The target is a response regulator receiver domain-containing protein from Chitinophaga: MTPSFLPGRFQNITRKKLLLIDADVCFGASLKEALAQVHYDVDWELDHKAALQRAQSTPYSLVLMDDHVHGTAVPELIREMQHPHKPQIIVYGTALIATEEEDCIAAGATGFLTKCTDDISSLVIKIIGLTARPNFPCDN

The starting binder is a 116-residue nanobody: QVQLVESGGGLVQPGGRLRLSCAASGFTSPPHLMQWYRQSPGTERELVAAILISSGSTDYGDSVKGRFTISRDNAKTTVYLEMNSLKPEDTATYYCSAFDDGDHYWGRGTQVTVSS

Modelled complex:
């Protein structure tokens, strides 16, 4: 037997961490499962206060949040979640008011997506597309 | 190292057809998602088509639905874009992209020009 075992090596340490904020238990569970199939390590919170505490203590690469949040302004939540780890932040929802999307982008969101509850695969594909923003040195 | 190589671009008349290919190499296993994007000068890159490699689920940009079809080979290392009923507004550089474990990989692109 060869003693070639390397201590501390784990197969999935490179998986990106994602924080999902959605109080809809059925949709949130389905979305979490679909995101895990593309190898995100998904933490799911129903409450925005608990989610903010997690985002401040854990270096998430992506925060994904519903645009319907009681008791807080979504743009303010976006600003608070950038500290200290500066995750990408995507909001999804109905986008009924154009100024809501503009305010989220101005607060630092990577993008805003229309929620489609009957095609979660399409939503996952669109989420991944937004994270693919070019890493080009100019303008972005 | 990881490589994505596009081929099949060219000049075609309106109403014509083309088939693009993207060969992926250097991945330990097939990537989770493969996509086609396009970009015209002065515009932002837009999603054209995507396929989740394990399930085969697909999605398309609104402007190409019904005209373009994304598919994969049996080995799941090559994806194709069948482009039918081509229009001048489809003129762009087409880029293959792969998503694997939270990272994005890009090909160098292939030019498609549709002119009458």
């Amino acid at each position: 037997m060869t003693p070639s075992f390397l201590p501390g090596r784990f197969q999935n340490i490179t998986r990106k961490k994602l924080l999902l904020i959605d109080a809809d238990v059925c949709f949130g569970a389905s979305l979490k499962e679909a995101l895990a199939q593309v190898h995100y390590d998904v933490d799911w919170e129903l409450d925005h206060k608990a989610a903010l505490q997690r985002a401040q203590s854990t270096p998430y690469s992506l925060v994904l949040m519903d645009d319907h949040v009681h008791g807080t302004a979504v743009p303010e939540l976006i600003r608070e979640m950038q500290h200290p780890h500066k995750p990408q932040i995507i909001v999804y929802g109905t986008a009924l008011i154009a100024t809501e999307e503009e305010d989220c982008i101005a607060a630092g969101a990577t993008g805003f997506l229309t929620k489609c509850t009957d095609d979660i695969s399409s939503l996952v594909i669109k989420i991944i597309g937004l994270t693919a923003r070019p890493n080009f040195p100019c303008d972005n | 190292q990881v490589q994505l190589v596009e081929s099949g671009g060219g000049l075609v008349q309106p109403g014509g057809r083309l088939r693009l290919s993207c060969a992926a190499s250097g991945f330990t296993s097939p990537p989770h998602l493969m996509q086609w994007y396009r970009q015209s000068p002065g515009t932002e890159r837009e999603l054209v088509a995507a396929i989740l490699i394990s399930s085969g689920s697909t999605d398309y940009g609104d402007s190409v639905k019904g005209r373009f079809t994304i598919s994969r080979d049996n080995a799941k290392t090559t994806v194709y874009l069948e482009m039918n009923s081509l229009k001048p507004e489809d003129t762009a550089t087409y880029y293959c992209s792969a998503f694997d474990d939270g990272d994005h990989y890009w090909g160098r692109g292939t030019q498609v020009t549709v002119s009458s």

The site centres on a target helix carrying Ile125, Ile128 and Ala132, with Val38, His39, Tyr40 and Lys16 nearby. The nanobody meets it with all three binding loops (CDR1 to CDR3) and part of its framework. Numbering runs sequentially along each chain, not by an antibody scheme.

Every structure and binding outcome here is a computed prediction, not a measurement. Each variant makes replacements in the best binder so far, called the template.

Problem: With Phe99 to Tyr and Asp101 to Asn, both in CDR3, would the binder hold the target more firmly?

Solution: No, it is predicted to hold less firmly. Tyr99 gains a hydrogen bond to the backbone of target Val38 but gives up phenylalanine's packing on Tyr40. Asn101 keeps the bond to target His39, while binder His32 and Arg45 lose hydrogen bonds.

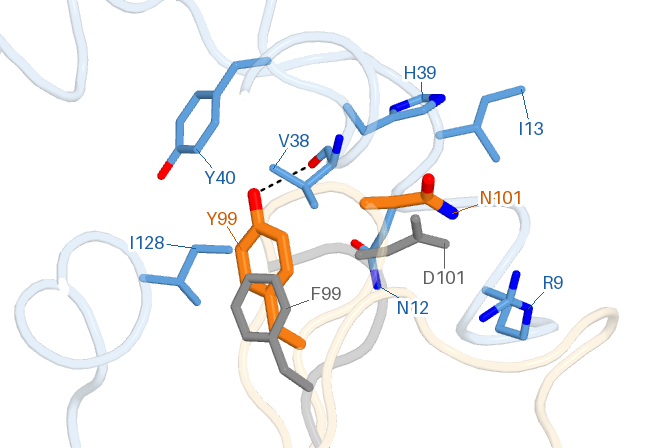
Phe99 to Tyr and Asp101 to Asn, with old side chains gray, new ones orange, and target residues including Val38, His39 and Tyr40 blue. These views use one predicted model apiece and draw its polar contacts as dashes; the description keeps to bonds found in a majority of the models.

Problem: Assume Ser57 to Thr and Asp59 to Ser are introduced in CDR2. Is binding predicted to drop?

Solution: Yes, it is predicted to drop. Position 57 only grazes the target either way. Short, neutral Ser59 loses aspartate's hydrogen bond to target Ser122 and salt bridge with Lys126, which is probably the main cost.

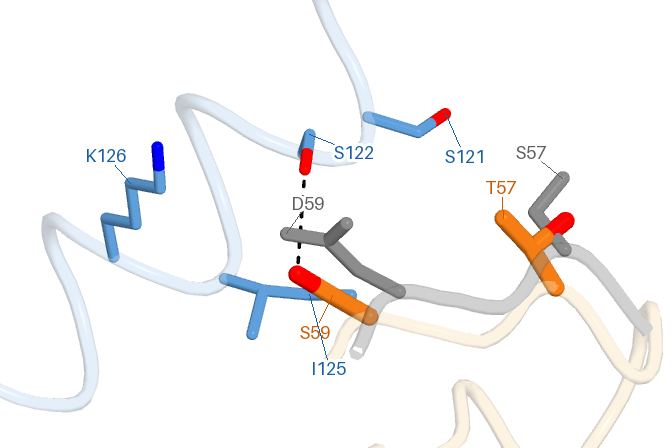
Ser57 to Thr and Asp59 to Ser, with target Ser122, Ile125 and Lys126.

Problem: Imagine changing only Phe99 to Tyr and Gly102 to Ala in CDR3. How would affinity compare?

Solution: Predicted affinity is far lower. In the template, Phe99 rests on target Tyr40 and Ile128, and Gly102 brushes target Lys16. The variant cannot be placed reliably, so there are no new contacts to explain the loss.

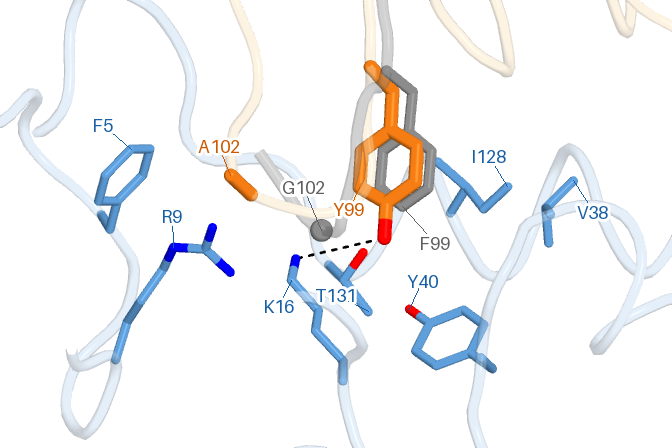
Phe99 to Tyr and Gly102 to Ala, with target Lys16, Tyr40 and Ile128.

Problem: Is a variant with Leu52 to Phe in CDR2 and Asp101 to Asn likely to gain or lose affinity?

Solution: It is expected to lose affinity. Phe52 spreads beyond target Ile125 onto Val38, Ser121 and Val124, and Asn101 still bonds to target His39. However, binder Asp59 loses its salt bridge, which may outweigh the extra packing.

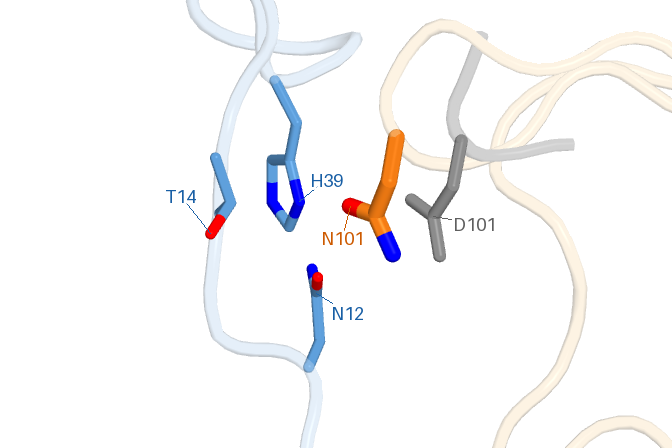
Asp101 to Asn, with target Asn12, Thr14 and His39.

Problem: Do Phe99 to Trp and His104 to Tyr, both in CDR3, make the association less stable?

Solution: Yes, the modelled association is less stable. Trp99 adds contact with target Val38, while Tyr104 loses histidine's hydrogen bond to target Thr131. The binder shifts, perhaps to fit the larger rings, and its His32, Arg45 and Asp59 all lose polar contacts.

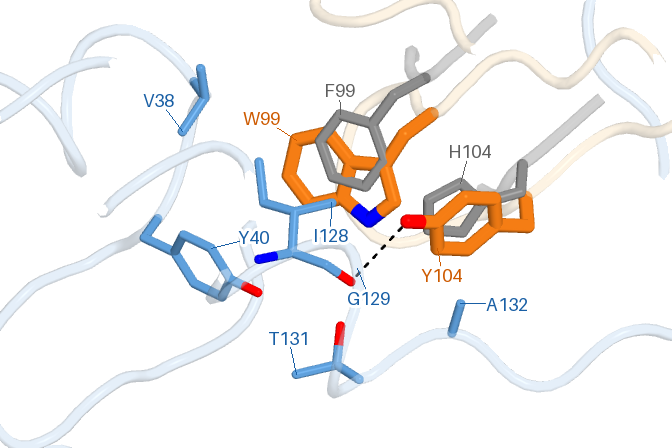
Phe99 to Trp and His104 to Tyr, with target Val38, Ile128 and Thr131.

Problem: How do Leu52 to Glu and His104 to Asn affect recognition of the target?

Solution: Predicted recognition suffers badly, and no dependable bound structure emerges. Plausibly, a charge is unwelcome where Leu52 meets the target's oily Ile125, and asparagine is too small to reproduce histidine's contacts with target Ile128, Thr131 and Ala132.

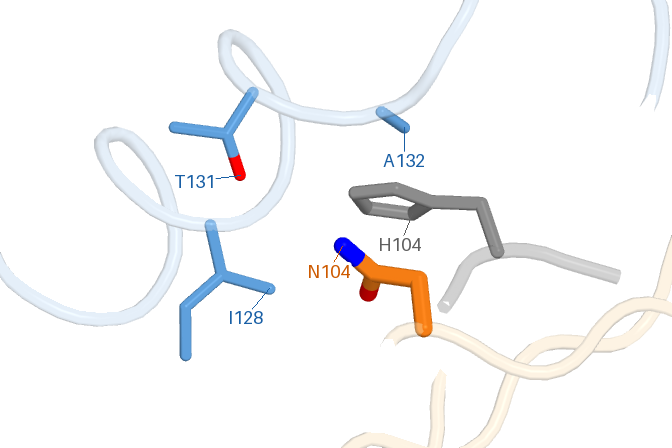
His104 to Asn, with target Ile128, Thr131 and Ala132.

Problem: Would Leu33 to Gln in CDR1 and Asp59 to Glu give a firmer hold?

Solution: Yes, the predicted hold is firmer. Gln33 keeps leucine's packing on target Ile125 and Ile128, and its amide adds a hydrogen bond to the Ile125 backbone. The longer Glu59 retains aspartate's contacts and also lies against target Lys126. Binder Ala50 loses its packing, but framework Tyr37 now bonds to the backbone of target Gly129 and touches Ala132. This variant becomes the template.

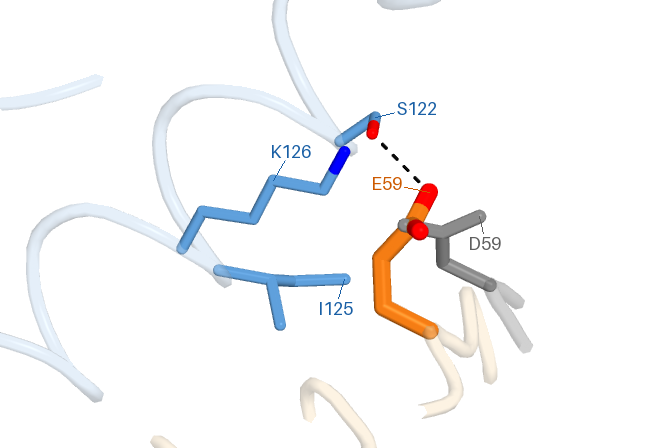
Asp59 to Glu, with target Ser122, Ile125 and Lys126.

Problem: Suppose we introduce Thr28 to Pro in CDR1 and Asp100 to Tyr in CDR3. Is binding predicted to drop?

Solution: No, it is predicted to rise. Thr28 has no lasting contact, whereas proline's nonpolar ring sits against target Phe10. Neither residue at 100 steadily touches the target, so contacts cannot explain any part it plays. Both replacements join the template.

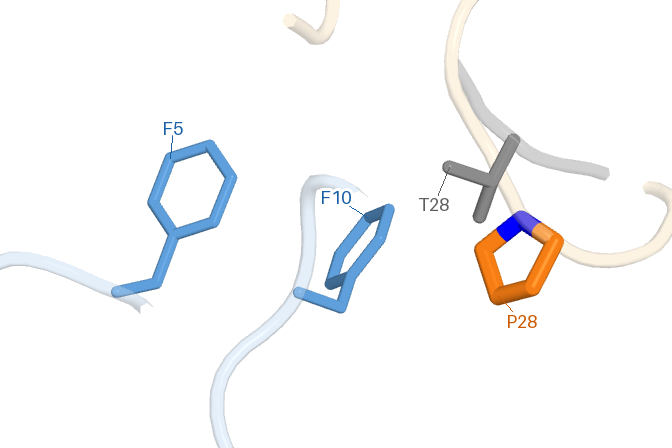
Thr28 to Pro, with target Phe5 and Phe10.

Problem: Picture the template with just His32 to Leu in CDR1 and Phe99 to Met. How does affinity compare?

Solution: Computed affinity is much lower. Leu32 keeps target Val38 but loses His39, and Met99 keeps target Ile128 but loses Tyr40. The binder shifts, and its Asp101 trades a bond to target His39 for one to the Thr14 backbone. Letting go of those neighbouring target rings appears costly.

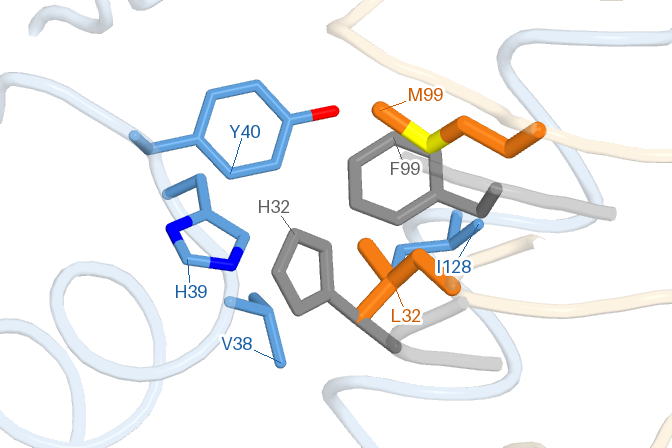
His32 to Leu and Phe99 to Met, with target Val38, His39, Tyr40 and Ile128.

Problem: Should we expect Ser57 to Leu with His104 to Lys to gain or lose affinity?

Solution: A large loss is predicted, with no trustworthy placement of the binder. Ser57 is peripheral, so suspicion falls on flexible, charged lysine replacing a ring that both packs and hydrogen bonds, though the effects cannot be separated.

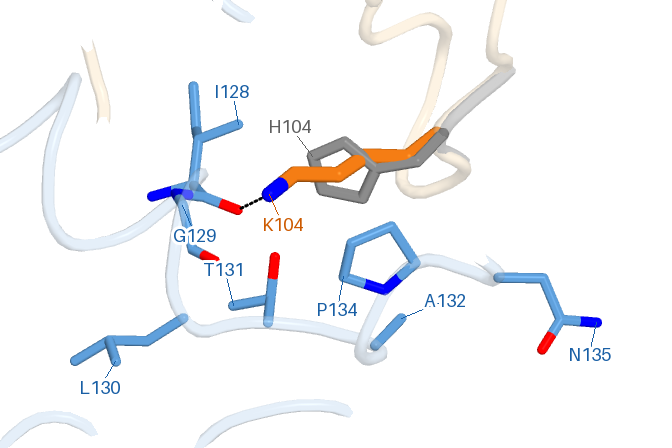
His104 to Lys, with target Ile128, Thr131 and Ala132.

Problem: Do Leu52 to Ile and Gly102 to Ala destabilise the complex?

Solution: Yes, its predicted stability falls sharply. Ile52 keeps target Ile125 but loses Ser121, which leucine reaches in the current template. Ala102 gains packing and a backbone hydrogen bond with target Lys16. These modest changes do not explain so large a fall.

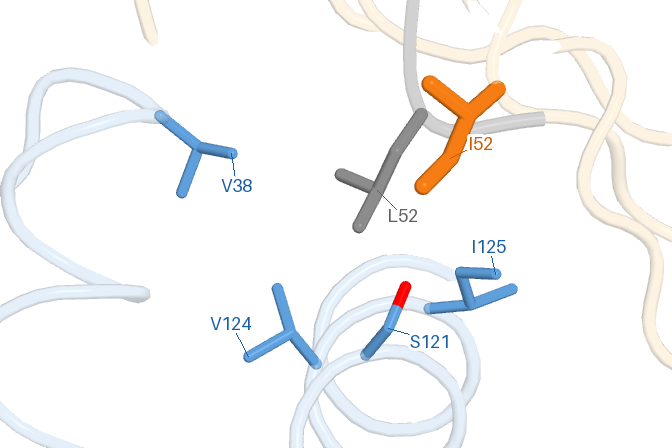
Leu52 to Ile, with target Ser121, Val124 and Ile125.

Problem: What do Thr58 to Ser in CDR2 and Gly102 to Tyr do to recognition?

Solution: Recognition is predicted to suffer. Position 58 still only skims target Ile125. Unlike glycine, Tyr102 leans on target Lys16 and Tyr40 and bonds to the Lys16 backbone. Its bulk may be why the binder moves, breaking the bond from Asp101 to target His39 and the salt bridge from binder Asp103 to target Lys16.

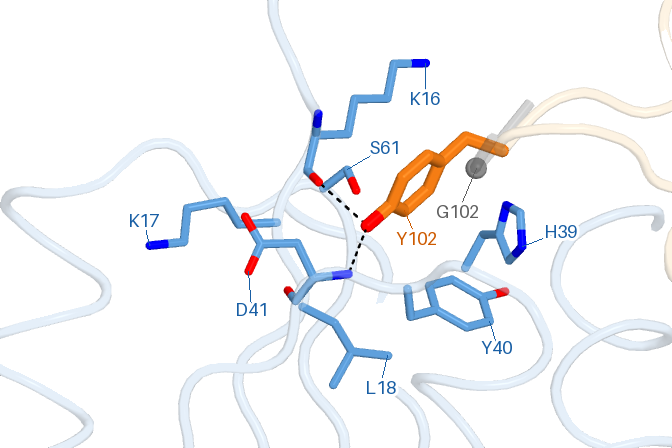
Gly102 to Tyr, with target Lys16, His39 and Tyr40.

Problem: With Pro28 to Thr and Phe99 to Tyr, would the binder grip more firmly?

Solution: No, the modelled grip is far weaker. Thr28 gives up target Phe10, and binder Leu52 slips off target Ser121. Tyr99 keeps phenylalanine's packing and bonds to the backbone of target Val38, apparently without making up the difference.

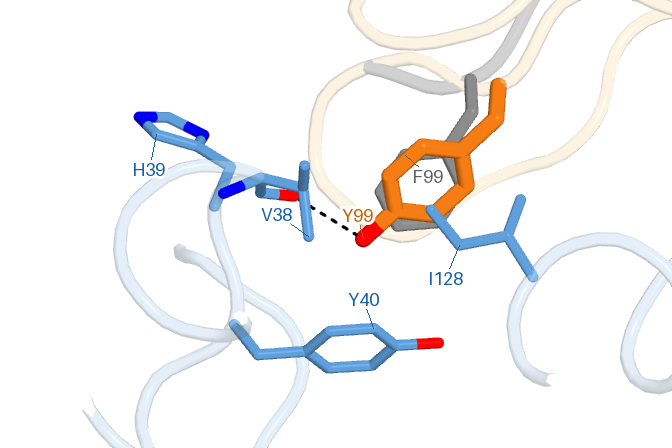
Phe99 to Tyr, with target Val38, Tyr40 and Ile128.

Problem: Assume Gln33 to Ala and His104 to Phe are made. Does predicted binding drop?

Solution: Yes, predicted binding drops. Little Ala33 loses glutamine's hold on target Ile125 and scarcely reaches Ile128. Phe104 still covers target Ile128 and Ala132 but cannot make histidine's hydrogen bonds, suggesting that this helix rewards more than packing.

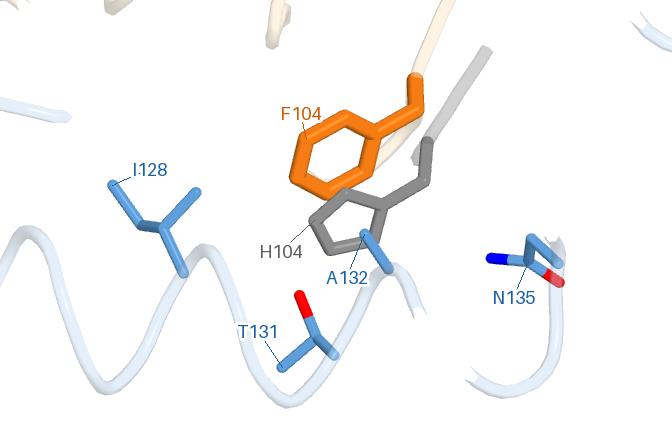
His104 to Phe, with target Ile128, Thr131 and Ala132.

Problem: Imagine a binder differing from the template only by Gln33 to Trp and Glu59 to Tyr. How would its affinity compare?

Solution: Expected affinity is far lower, and the bound arrangement is uncertain. The template's slender side chains hydrogen bond to target Ile125 and Ser122, respectively, and bulky rings may not fit in their place.

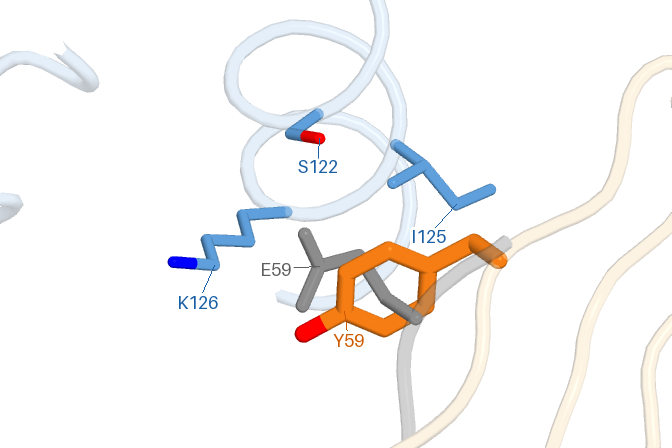
Glu59 to Tyr, with target Ser122, Ile125 and Lys126.

Problem: Is Gly26 to Phe in CDR1, together with Leu52 to Val, likely to raise or lower affinity?

Solution: It is predicted to lower affinity greatly. Gly26 grazes target Phe10, while Phe26 finds no steady partner. The shorter Val52 misses target Ser121. The binder shifts, gaining framework contacts but pulling its His32 off target His39, which may add to the loss.

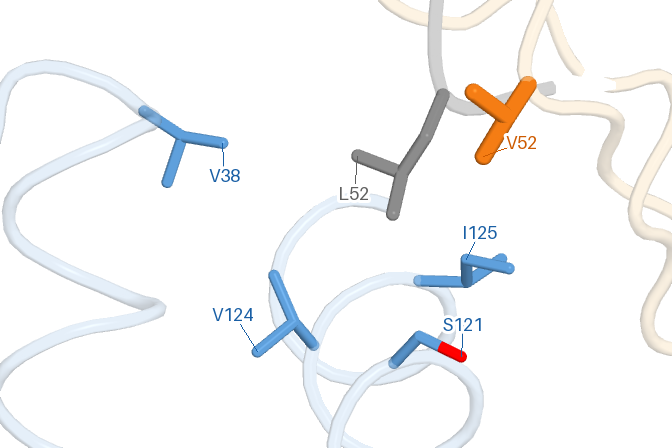
Leu52 to Val, with target Ser121, Val124 and Ile125.

Problem: Do His32 to Gln and Asp101 to Asn make the association less stable?

Solution: No, it is predicted to become more stable. Gln32 preserves packing on target Val38 and His39 and adds a hydrogen bond to His39. Asn101 keeps its own bond to that histidine, gains hydrogen bonds with target Asn12 and rests against Arg15. Asn101 also appears in two weaker variants, so its value may depend on the surrounding residues. Both replacements are kept.

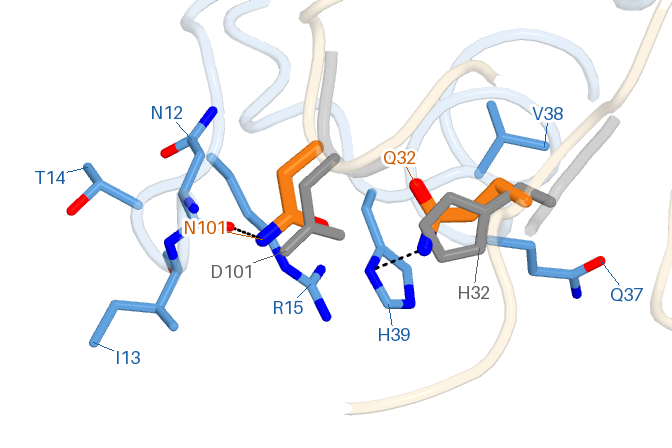
His32 to Gln and Asp101 to Asn, with target Asn12, Arg15, Val38 and His39.

This last variant is the best overall, predicted to bind far better than the start. It carries Thr28 to Pro, His32 to Gln, Leu33 to Gln, Asp59 to Glu, Asp100 to Tyr and Asp101 to Asn.

Its sequence is: QVQLVESGGGLVQPGGRLRLSCAASGFPSPPQQMQWYRQSPGTERELVAAILISSGSTEYGDSVKGRFTISRDNAKTTVYLEMNSLKPEDTATYYCSAFYNGDHYWGRGTQVTVSS

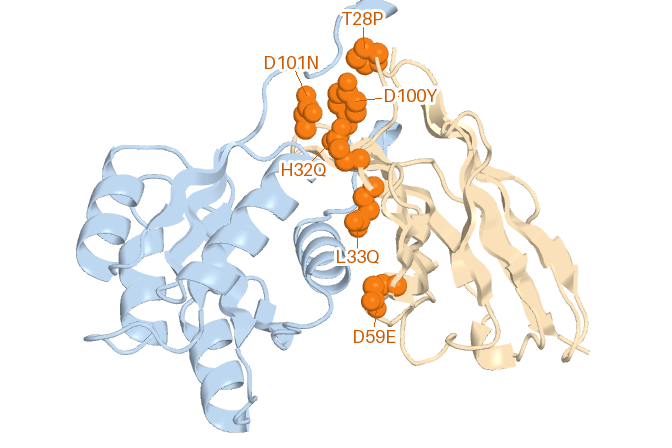
The final complex, with the target pale blue, the binder pale orange, and side chains that differ from the start as orange spheres.

So what does this target want? The replacements come in pairs, so lessons about single positions are inferences. Along the main target helix, the predictions favor side chains that pack and hydrogen bond at once: Gln33 against target Ile125 and Ile128, Glu59 against target Ser122 and Lys126, and His104 against target Ile128, Thr131 and Ala132. The salt bridge from Glu59 is absent in the final model, so its reach may matter as much as its charge. Binder Leu52 and Phe99 supply nonpolar packing, and framework Tyr37, Arg45, Tyr95 and Trp106 cover the helix end and the loop beyond.

Across the rest of the site, the predictions favor amides at binder positions 32 and 101 around target His39, an acid at 103 for target Lys16, and proline at 28 beside target Phe10. They disfavor every tested variant that replaces binder Leu52, Phe99, Gly102 or His104, and those with very small or bulky aromatic side chains at 33 and 59. Be wary of added bulk that wins new contacts while breaking existing hydrogen bonds and salt bridges.